# Designing a minibinder against a 23S rRNA methyltransferase

The target is a 23S rRNA methyltransferase from Xanthomonadales, or possibly one domain of it. Its site is largely helical, with nonpolar side chains bordered by charged ones.

Target sequence: MLLDDAERARWLAPGMRAVDLGAAPGGWTWQMVRRSIRVVAVDNGPMDAALMDSGLVEHRREDGFRYRPAKPVDWLLCDMVEQPRRIAALMAQWFAEGRCRMALFNLKLPMKKRYDEVRLCLGLLREAGIGDLRVKHLYHDREEITVFARRG

Starting minibinder, 67 residues: MATAAELIRRAAAILDAAEGLDPEERRVIDRRFERLARRGFTQERLQAVLDEVADELEELRRRERRR

Co-folded model of the target and the binder:
């Protein structure tokens, strides 16, 4: 469990803003929308129609590595399928540049040198000044880890 | 020494650019970041890795231009 009930209530509040990189078709975007959080969904692929009808989603067909929000947001979400260190560095950059307060993202771990890759990714994130860094390991198949990061 | 934010920007730029590099140049980046991971991550070591990557890529490209 990455967040307890009190943390979810406090940190996933109506009126907040989020960016979802690699959003399509919209699983994480839906979790924000159902909490009345506005989302900029960044993906070249199609978003679920019901999500778009909600009035809370702006779909941007842009490269998630190049998208920059006009103002800082509360949440960064990222489920892009890329090399883990590239994702971790992008997340770290968002924090180091003050673009977000919290983030949730997946790192798809390589088959070889998996722990070296995890150590490198976490090193980049901690260097960005993230004070609250939580990891949940998925225990089936060639695994992803899910990372929660919050400016401490 | 550069700030943590500056070093992170450099690291992100290098790792993003690596997607467009040929395999030999990509291996330069991979070797240095792997060494960083094995030795333990510090700001000083990150700065050294970024400087070494830049120097090694410049040298490799210089040699290729002479061919």
């Amino acid at each position: 469990m990455l967040l307890d009930d009190a943390e979810r209530a406090r940190w996933l509040a109506p009126g907040m803003r989020a960016v979802d990189l690699g959003a399509a078709p919209g699983g994480w975007t839906w979790q924000m929308v159902r909490r009345s959080i506005r989302v900029v969904a960044v993906d070249n692929g199609p978003m679920d129609a019901a999500l778009m009808d909600s009035g809370l989603v702006e779909h941007r067909r842009e490269d998630g590595f190049r998208y920059r929000p006009a103002k800082p947001v509360d949440w960064l979400l990222c489920d892009m399928v890329e090399q883990p260190r590239r994702i971790a560095a992008l997340m770290a950059q968002w924090f180091a540049e003050g673009r977000c307060r919290m983030a949730l993202f997946n790192l798809k771990l390589p088959m070889k040198k998996r722990y070296d890759e995890v150590r490198l990714c976490l090193g980049l994130l901690r260097e960005a000044g993230i004070g609250d860094l939580r990891v949940k390991h998925l225990y089936h198949d060639r695994e992803e880890i899910t990372v929660f990061a919050r400016r401490g | 020494m550069a700030t943590a934010a500056e070093l992170i920007r450099r690291a992100a730029a290098i790792l993003d650019a690596a997607e467009g590099l040929d395999p030999e140049e990509r291996r330069v980046i991979d070797r240095r970041f792997e060494r960083l991971a094995r030795r333990g991550f510090t700001q000083e070591r990150l700065q050294a890795v970024l400087d070494e990557v830049a120097d090694e890529l410049e040298e490799l490209r210089r040699r290729e231009r002479r061919r």

Every structure and binding outcome here is a computational prediction, and none comes from an assay.

Initially, the binder's first helix runs past target Arg85, Arg86, Ala89 and Gln93, while its second helix and the following loop cover target Leu120 and Leu124. All edits are to the binder and are made on the template, meaning the best design so far.

## Arginine in place of Ala4 and Ala12, methionine in place of Phe41

What do two long, positive side chains and a flexible loop residue do?

Result: The combination is predicted to weaken binding greatly. In the template, Ala4 touches target Glu127, Ala12 meets target Ala89 and Gln93, and Phe41 covers target Leu120, Gly123, Leu124 and Glu127. No reliable complex emerges to show what changes.

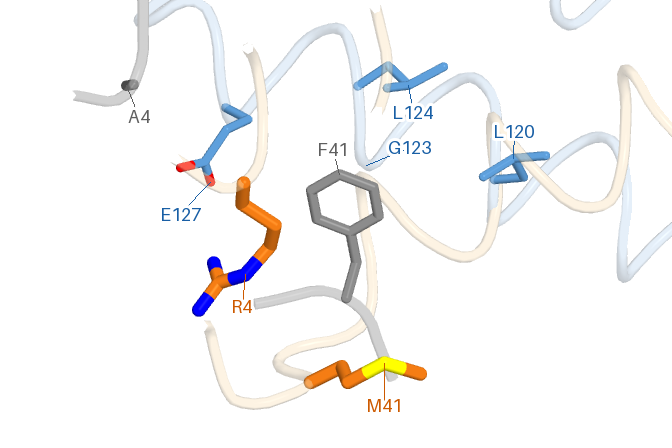
Methionine in place of Phe41 and arginine in place of Ala4, overlaid on the template (old side chains gray, new orange), with target Leu120, Leu124 and Glu127 in blue. Only one of the repeated predictions is pictured each time, with dashes for its possible hydrogen bonds; only those that persist from model to model count as bonds in the text.

## Tryptophan in place of Phe33, methionine in place of Phe41

Can these phenylalanines give way to other hydrophobic residues?

Result: Predicted binding weakens sharply. Both rings rest on target Leu120 in the template, so changing them together may disturb that packing.

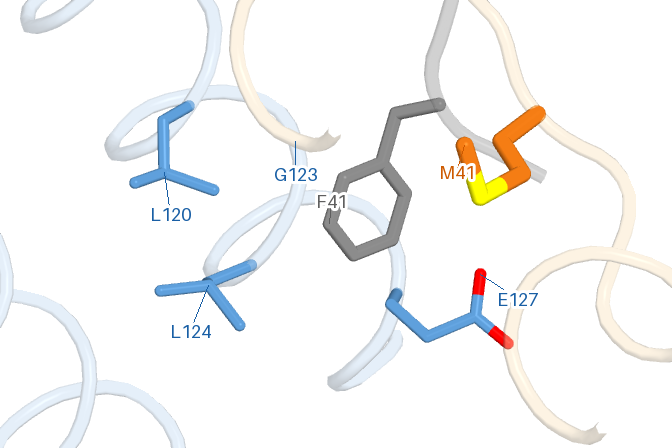
Methionine in place of Phe41, overlaid on the template near target Leu120 and Leu124.

## Arginine in place of Ala12, tryptophan in place of Phe33, methionine in place of Phe41

What if a first-helix arginine joins that pair?

Result: This too is predicted to weaken binding greatly. Packing against target Ala89, Gln93 and Leu120 is at stake, but the edits' effects cannot be separated.

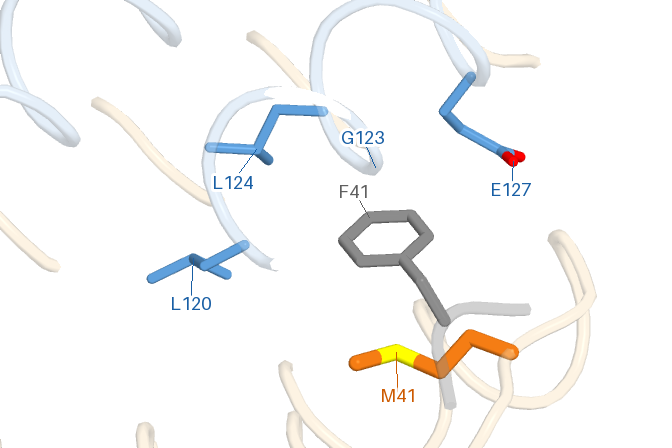
Methionine in place of Phe41, superimposed on the template beside target Gly123 and Leu124.

## Serine in place of Thr42, arginine in place of Gln43

What happens with edits where the loop enters the third helix?

Result: The pair is predicted to strengthen binding, and both enter the template. Arg43 keeps glutamine's contact with target Glu127 and adds a salt bridge, while neither residue at 42 holds a lasting target contact. Charge pairing is a plausible cause, though serine may contribute.

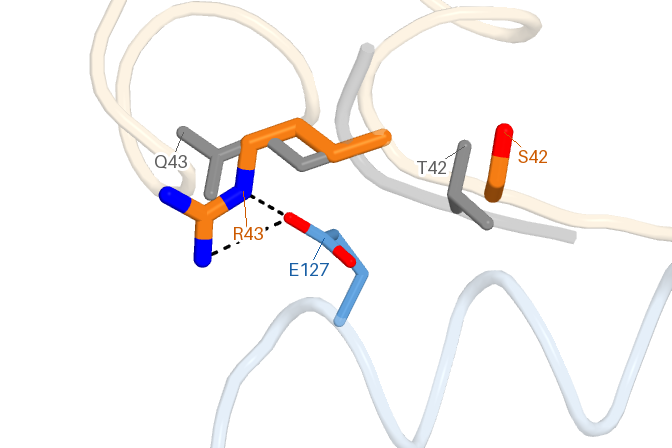
Arginine in place of Gln43 and serine in place of Thr42, with target Glu127.

## Asparagine in place of Ile8, methionine in place of Leu36

How do a polar amide and an unbranched chain serve here?

Result: They are predicted to weaken binding severely. Ile8 nestles among target Ala92, Gln93, Leu124, Glu127 and Ala128, and Leu36 meets target Leu120. Burying an amide without hydrogen-bond partners is costly, which could explain the loss.

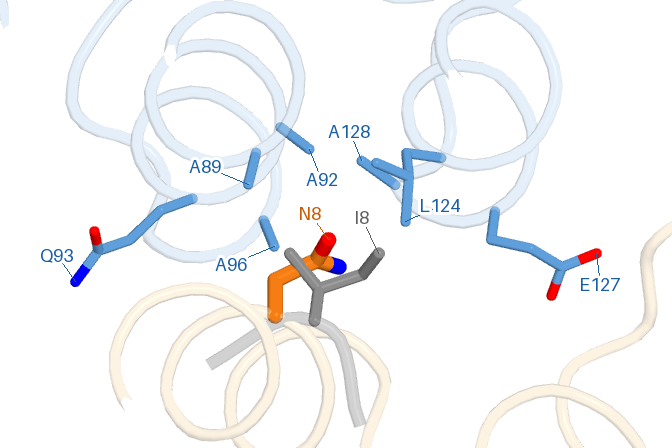
Asparagine in place of Ile8, among target Ala92, Leu124 and Ala128.

## Glutamate in place of Asp30, valine in place of Phe41

What follows from lengthening a second-helix acid and shrinking the loop residue?

Result: Modelled binding weakens greatly. Asp30 only grazes target Gln83 and Arg85, whereas Phe41 spans target Leu120 to Glu127. Valine may be too short to cover that patch.

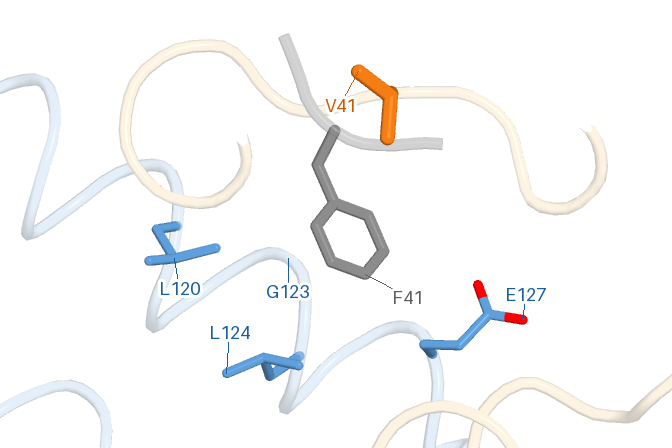
Valine in place of Phe41, overlaid on the template by target Leu120 and Glu127.

## Aspartate in place of Glu19, histidine in place of Ala37

How does a shorter acid fare alongside a new ring?

Result: Much weaker binding is predicted. Glu19 lies against target Arg86, near the like-charged Glu82. Ala37 sits against target Asp116 and Leu120, where histidine may lack room.

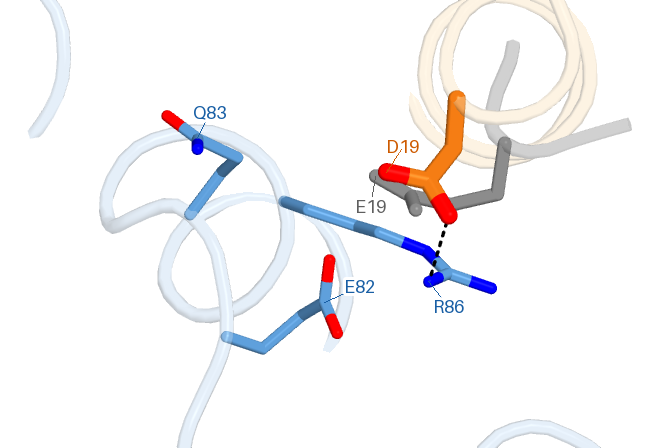
Aspartate in place of Glu19, near target Glu82 and Arg86.

## Arginine in place of Glu19, histidine in place of Glu34, glycine in place of Ala37

Suppose two acids are replaced and a methyl group removed?

Result: These edits are expected to weaken binding greatly. Arg19 might suit target Glu82 but repel target Arg86. The design also gives up Glu34's salt bridge to target Lys113, and glycine may loosen the second helix.

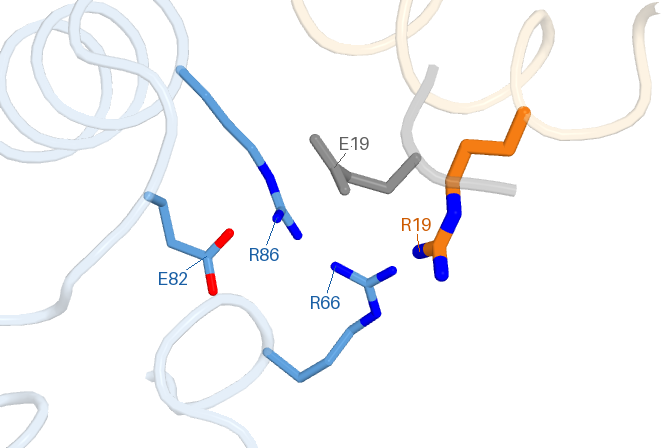
Arginine in place of Glu19, overlaid on the template near target Arg66, Glu82 and Arg86.

## Lysine in place of Arg9 and Arg38

Does the kind of positive side chain matter?

Result: Predicted binding is about unchanged, and the template stays. Arg9's salt bridge to target Glu97 fades to a glancing contact, while position 38, formerly near the like-charged target Lys113, now pairs with target Asp116. Binder Glu34 also loses packing against that lysine. Gains and losses may cancel.

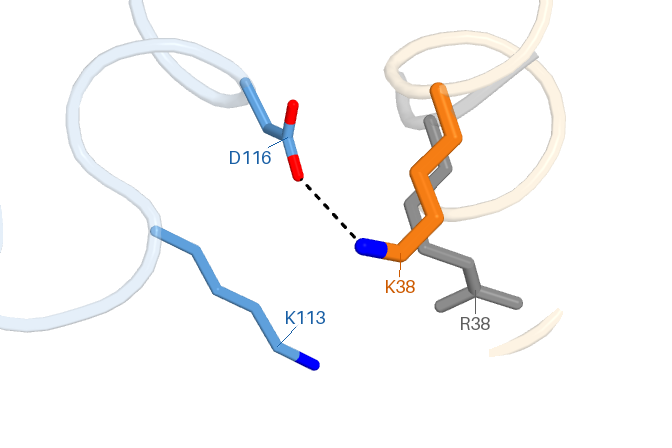
Lysine in place of Arg38, with target Lys113 and Asp116.

## Glutamate in place of Ala12, methionine in place of Leu46

What about an acid in the first helix and methionine in the third?

Result: Computed binding weakens sharply. Ala12 faces target Ala89 and Gln93, and Leu46 touches target Leu124. An unpaired charge or altered packing could be responsible.

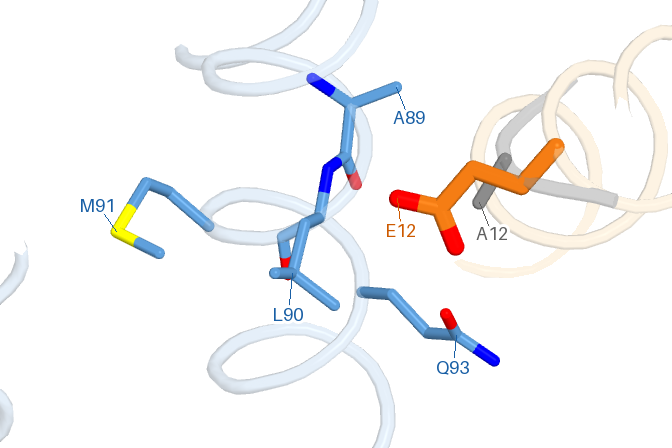
Glutamate in place of Ala12, overlaid on the template beside target Ala89 and Gln93.

## Glutamine in place of Arg9, proline in place of Ala37, leucine in place of Arg38

How does the binder respond to less positive charge and a proline?

Result: The edits are predicted to weaken binding greatly. Glutamine cannot keep the salt bridge to target Glu97, and proline may distort the helix facing target Asp116 and Leu120.

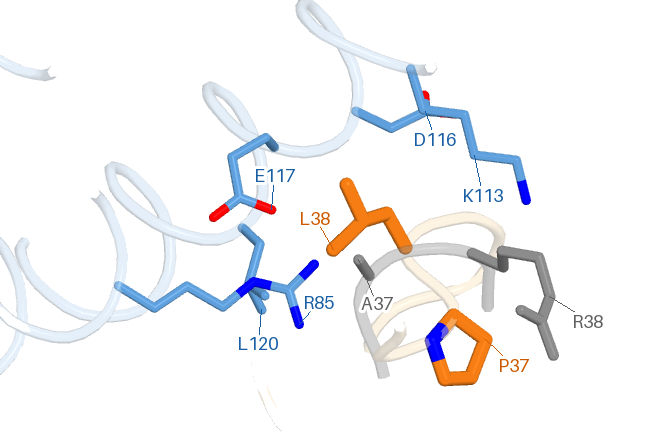
Leucine in place of Arg38 and proline in place of Ala37, near target Lys113, Asp116 and Leu120.

## Aspartate in place of Glu19, glutamine in place of Glu34 and Arg43

What comes of shortening one acid and neutralizing two charges?

Result: Binding is expected to weaken greatly. Glutamines cannot form the template's salt bridges to target Lys113 and Glu127, and Asp19 may reach target Arg86 less well.

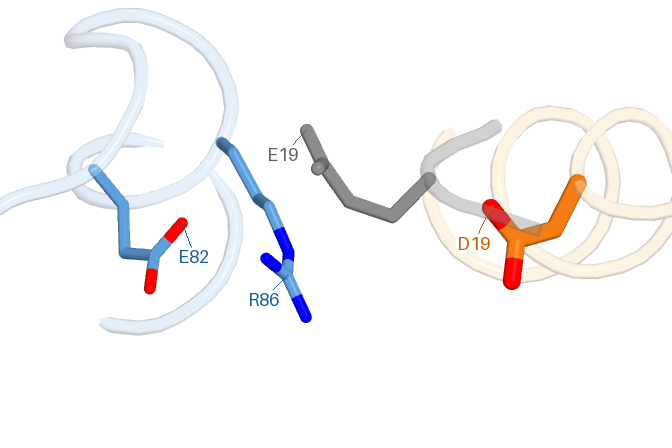
Aspartate in place of Glu19, superimposed on the template by target Glu82 and Arg86.

## Phenylalanine in place of Ala4, serine in place of Arg9, valine in place of Phe41

Can one side chain grow while two shrink?

Result: Predicted binding becomes far weaker. Ala4 and Phe41 both meet target Glu127, and Arg9 pairs with target Glu97. Both designs with Val41 fare poorly, but neither isolates it.

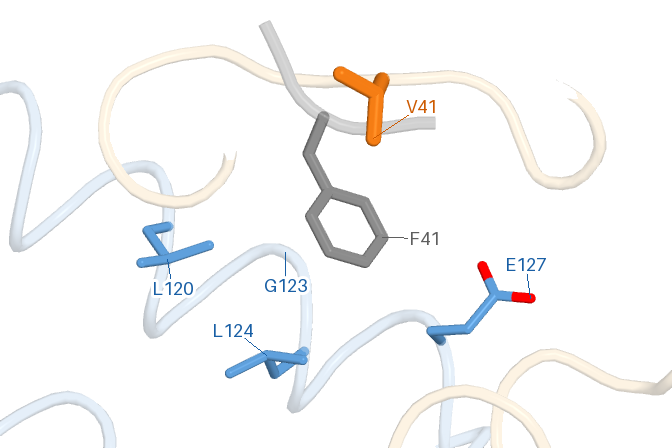
Valine in place of Phe41, overlaid on the template near target Leu124 and Glu127.

## Arginine in place of Ala4, methionine in place of Phe41

How do these two behave with Ser42 and Arg43 present?

Result: They are predicted to strengthen binding and are carried forward. Where alanine simply touches target Glu127, Arg4 hydrogen-bonds to its backbone and reaches target Ala128 and Gly129. Met41 keeps the ring's contacts except target Leu120. Binder Ala5 gains contact with target Ala96, while Arg43 lets go of target Glu127.

The first design also contains this pair, but has Arg12 and lacks Ser42 and Arg43, so context appears to matter.

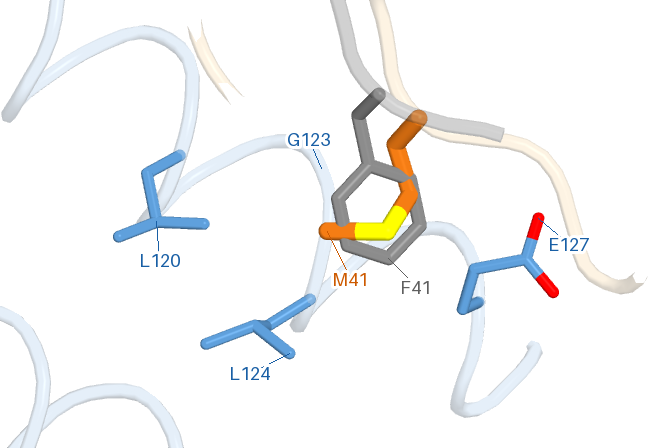
Methionine in place of Phe41, with target Gly123, Leu124 and Glu127.

## Arginine in place of Ala12, tryptophan in place of Phe33, isoleucine in place of Val53

What does a larger side chain in each helix bring?

Result: Predicted binding strengthens, and all three join the template. Arg12 keeps alanine's contacts, reaches target Leu90, and hydrogen-bonds to target Gln93 and the backbone of target Phe65. These bonds may outweigh repulsion from nearby target Arg66. Trp33 stays on target Leu120, and position 53 still has no stable target contact.

Elsewhere, binder Arg38 pairs with target Asp116 and Leu15 reaches target Arg86, while Ile8 loses some packing. No single edit can take the credit.

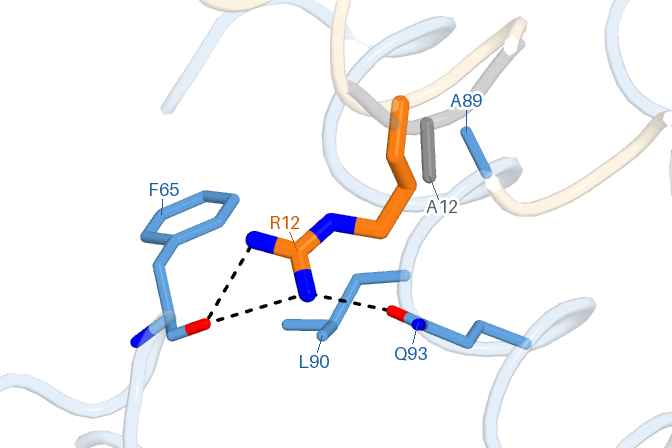
Arginine in place of Ala12, with target Phe65, Ala89, Leu90 and Gln93.

## Threonine in place of Glu19, glutamate in place of Ala37

What if an acid moves from the first helix to the second?

Result: The move is predicted to weaken binding greatly. Threonine may lose Glu19's contact with target Arg86. Ala37 lies close to target Asp116, Arg119 and Leu120, so glutamate could crowd the site and repel the aspartate.

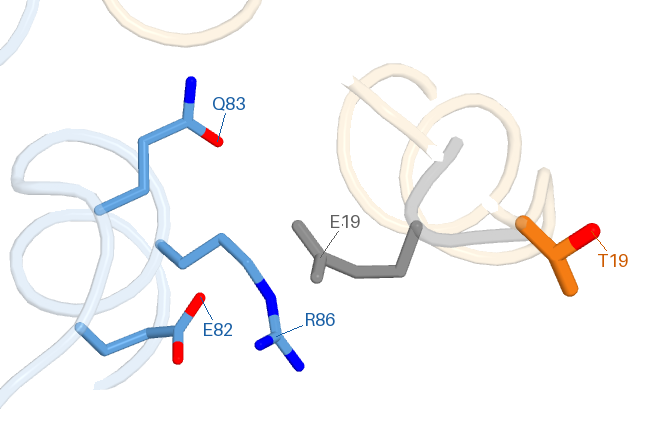
Threonine in place of Glu19, overlaid on the template near target Glu82 and Arg86.

## Phenylalanine in place of Arg12, tryptophan in place of Leu15

Do aromatic rings suit the first helix?

Result: Modelled binding weakens severely. Phenylalanine cannot make arginine's hydrogen bonds, and tryptophan may be too bulky for leucine's place against target Arg85 and Arg86.

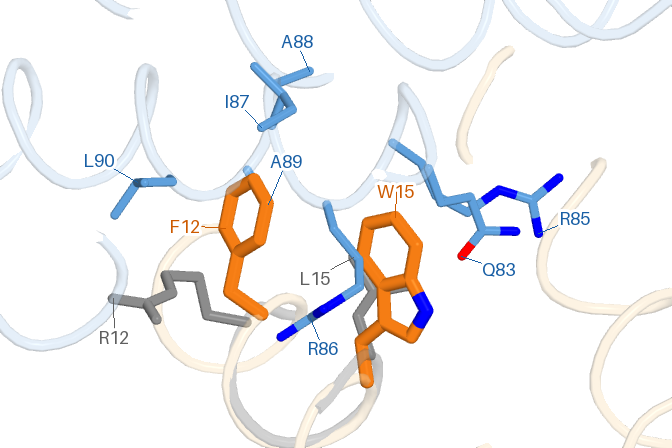
Phenylalanine in place of Arg12 and tryptophan in place of Leu15, overlaid on the template near target Arg85, Arg86 and Ala89.

## What this target wants from a binder

The best design carries Arg4, Arg12, Trp33, Met41, Ser42, Arg43 and Ile53, which together are predicted to strengthen binding greatly over the start.

Its sequence: MATRAELIRRARAILDAAEGLDPEERRVIDRRWERLARRGMSRERLQAVLDEIADELEELRRRERRR

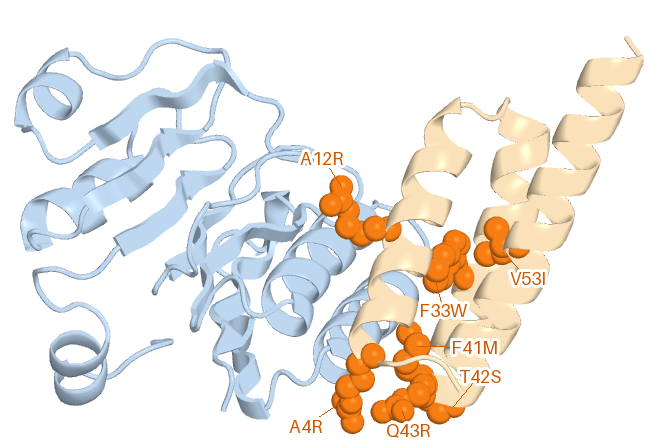
The final complex, with the target pale blue, the binder pale orange and the changed side chains as orange spheres.

The predictions favor nonpolar side chains at binder Ile8, Leu15, Trp33, Met41 and Leu46, the last three covering target Leu120 and Leu124. They also favor long hydrogen-bond donors at binder positions 4 and 12, where arginines reach the target's backbone. Around these, binder Arg9, Asp16, Asp30, Glu34 and Arg38 pair with target Glu97, Arg86, Arg85, Lys113 and Asp116, respectively.

They disfavor designs that replace binder Ala37, Glu19 or Glu34, or that introduce Asn8, Glu12, Phe12, Trp15 or Val41, although each warning rests on combined edits. Context matters too: Arg4, Arg12, Trp33 and Met41 all occur in designs with much weaker predicted binding, so an edit that disappoints on one template may deserve a test on another.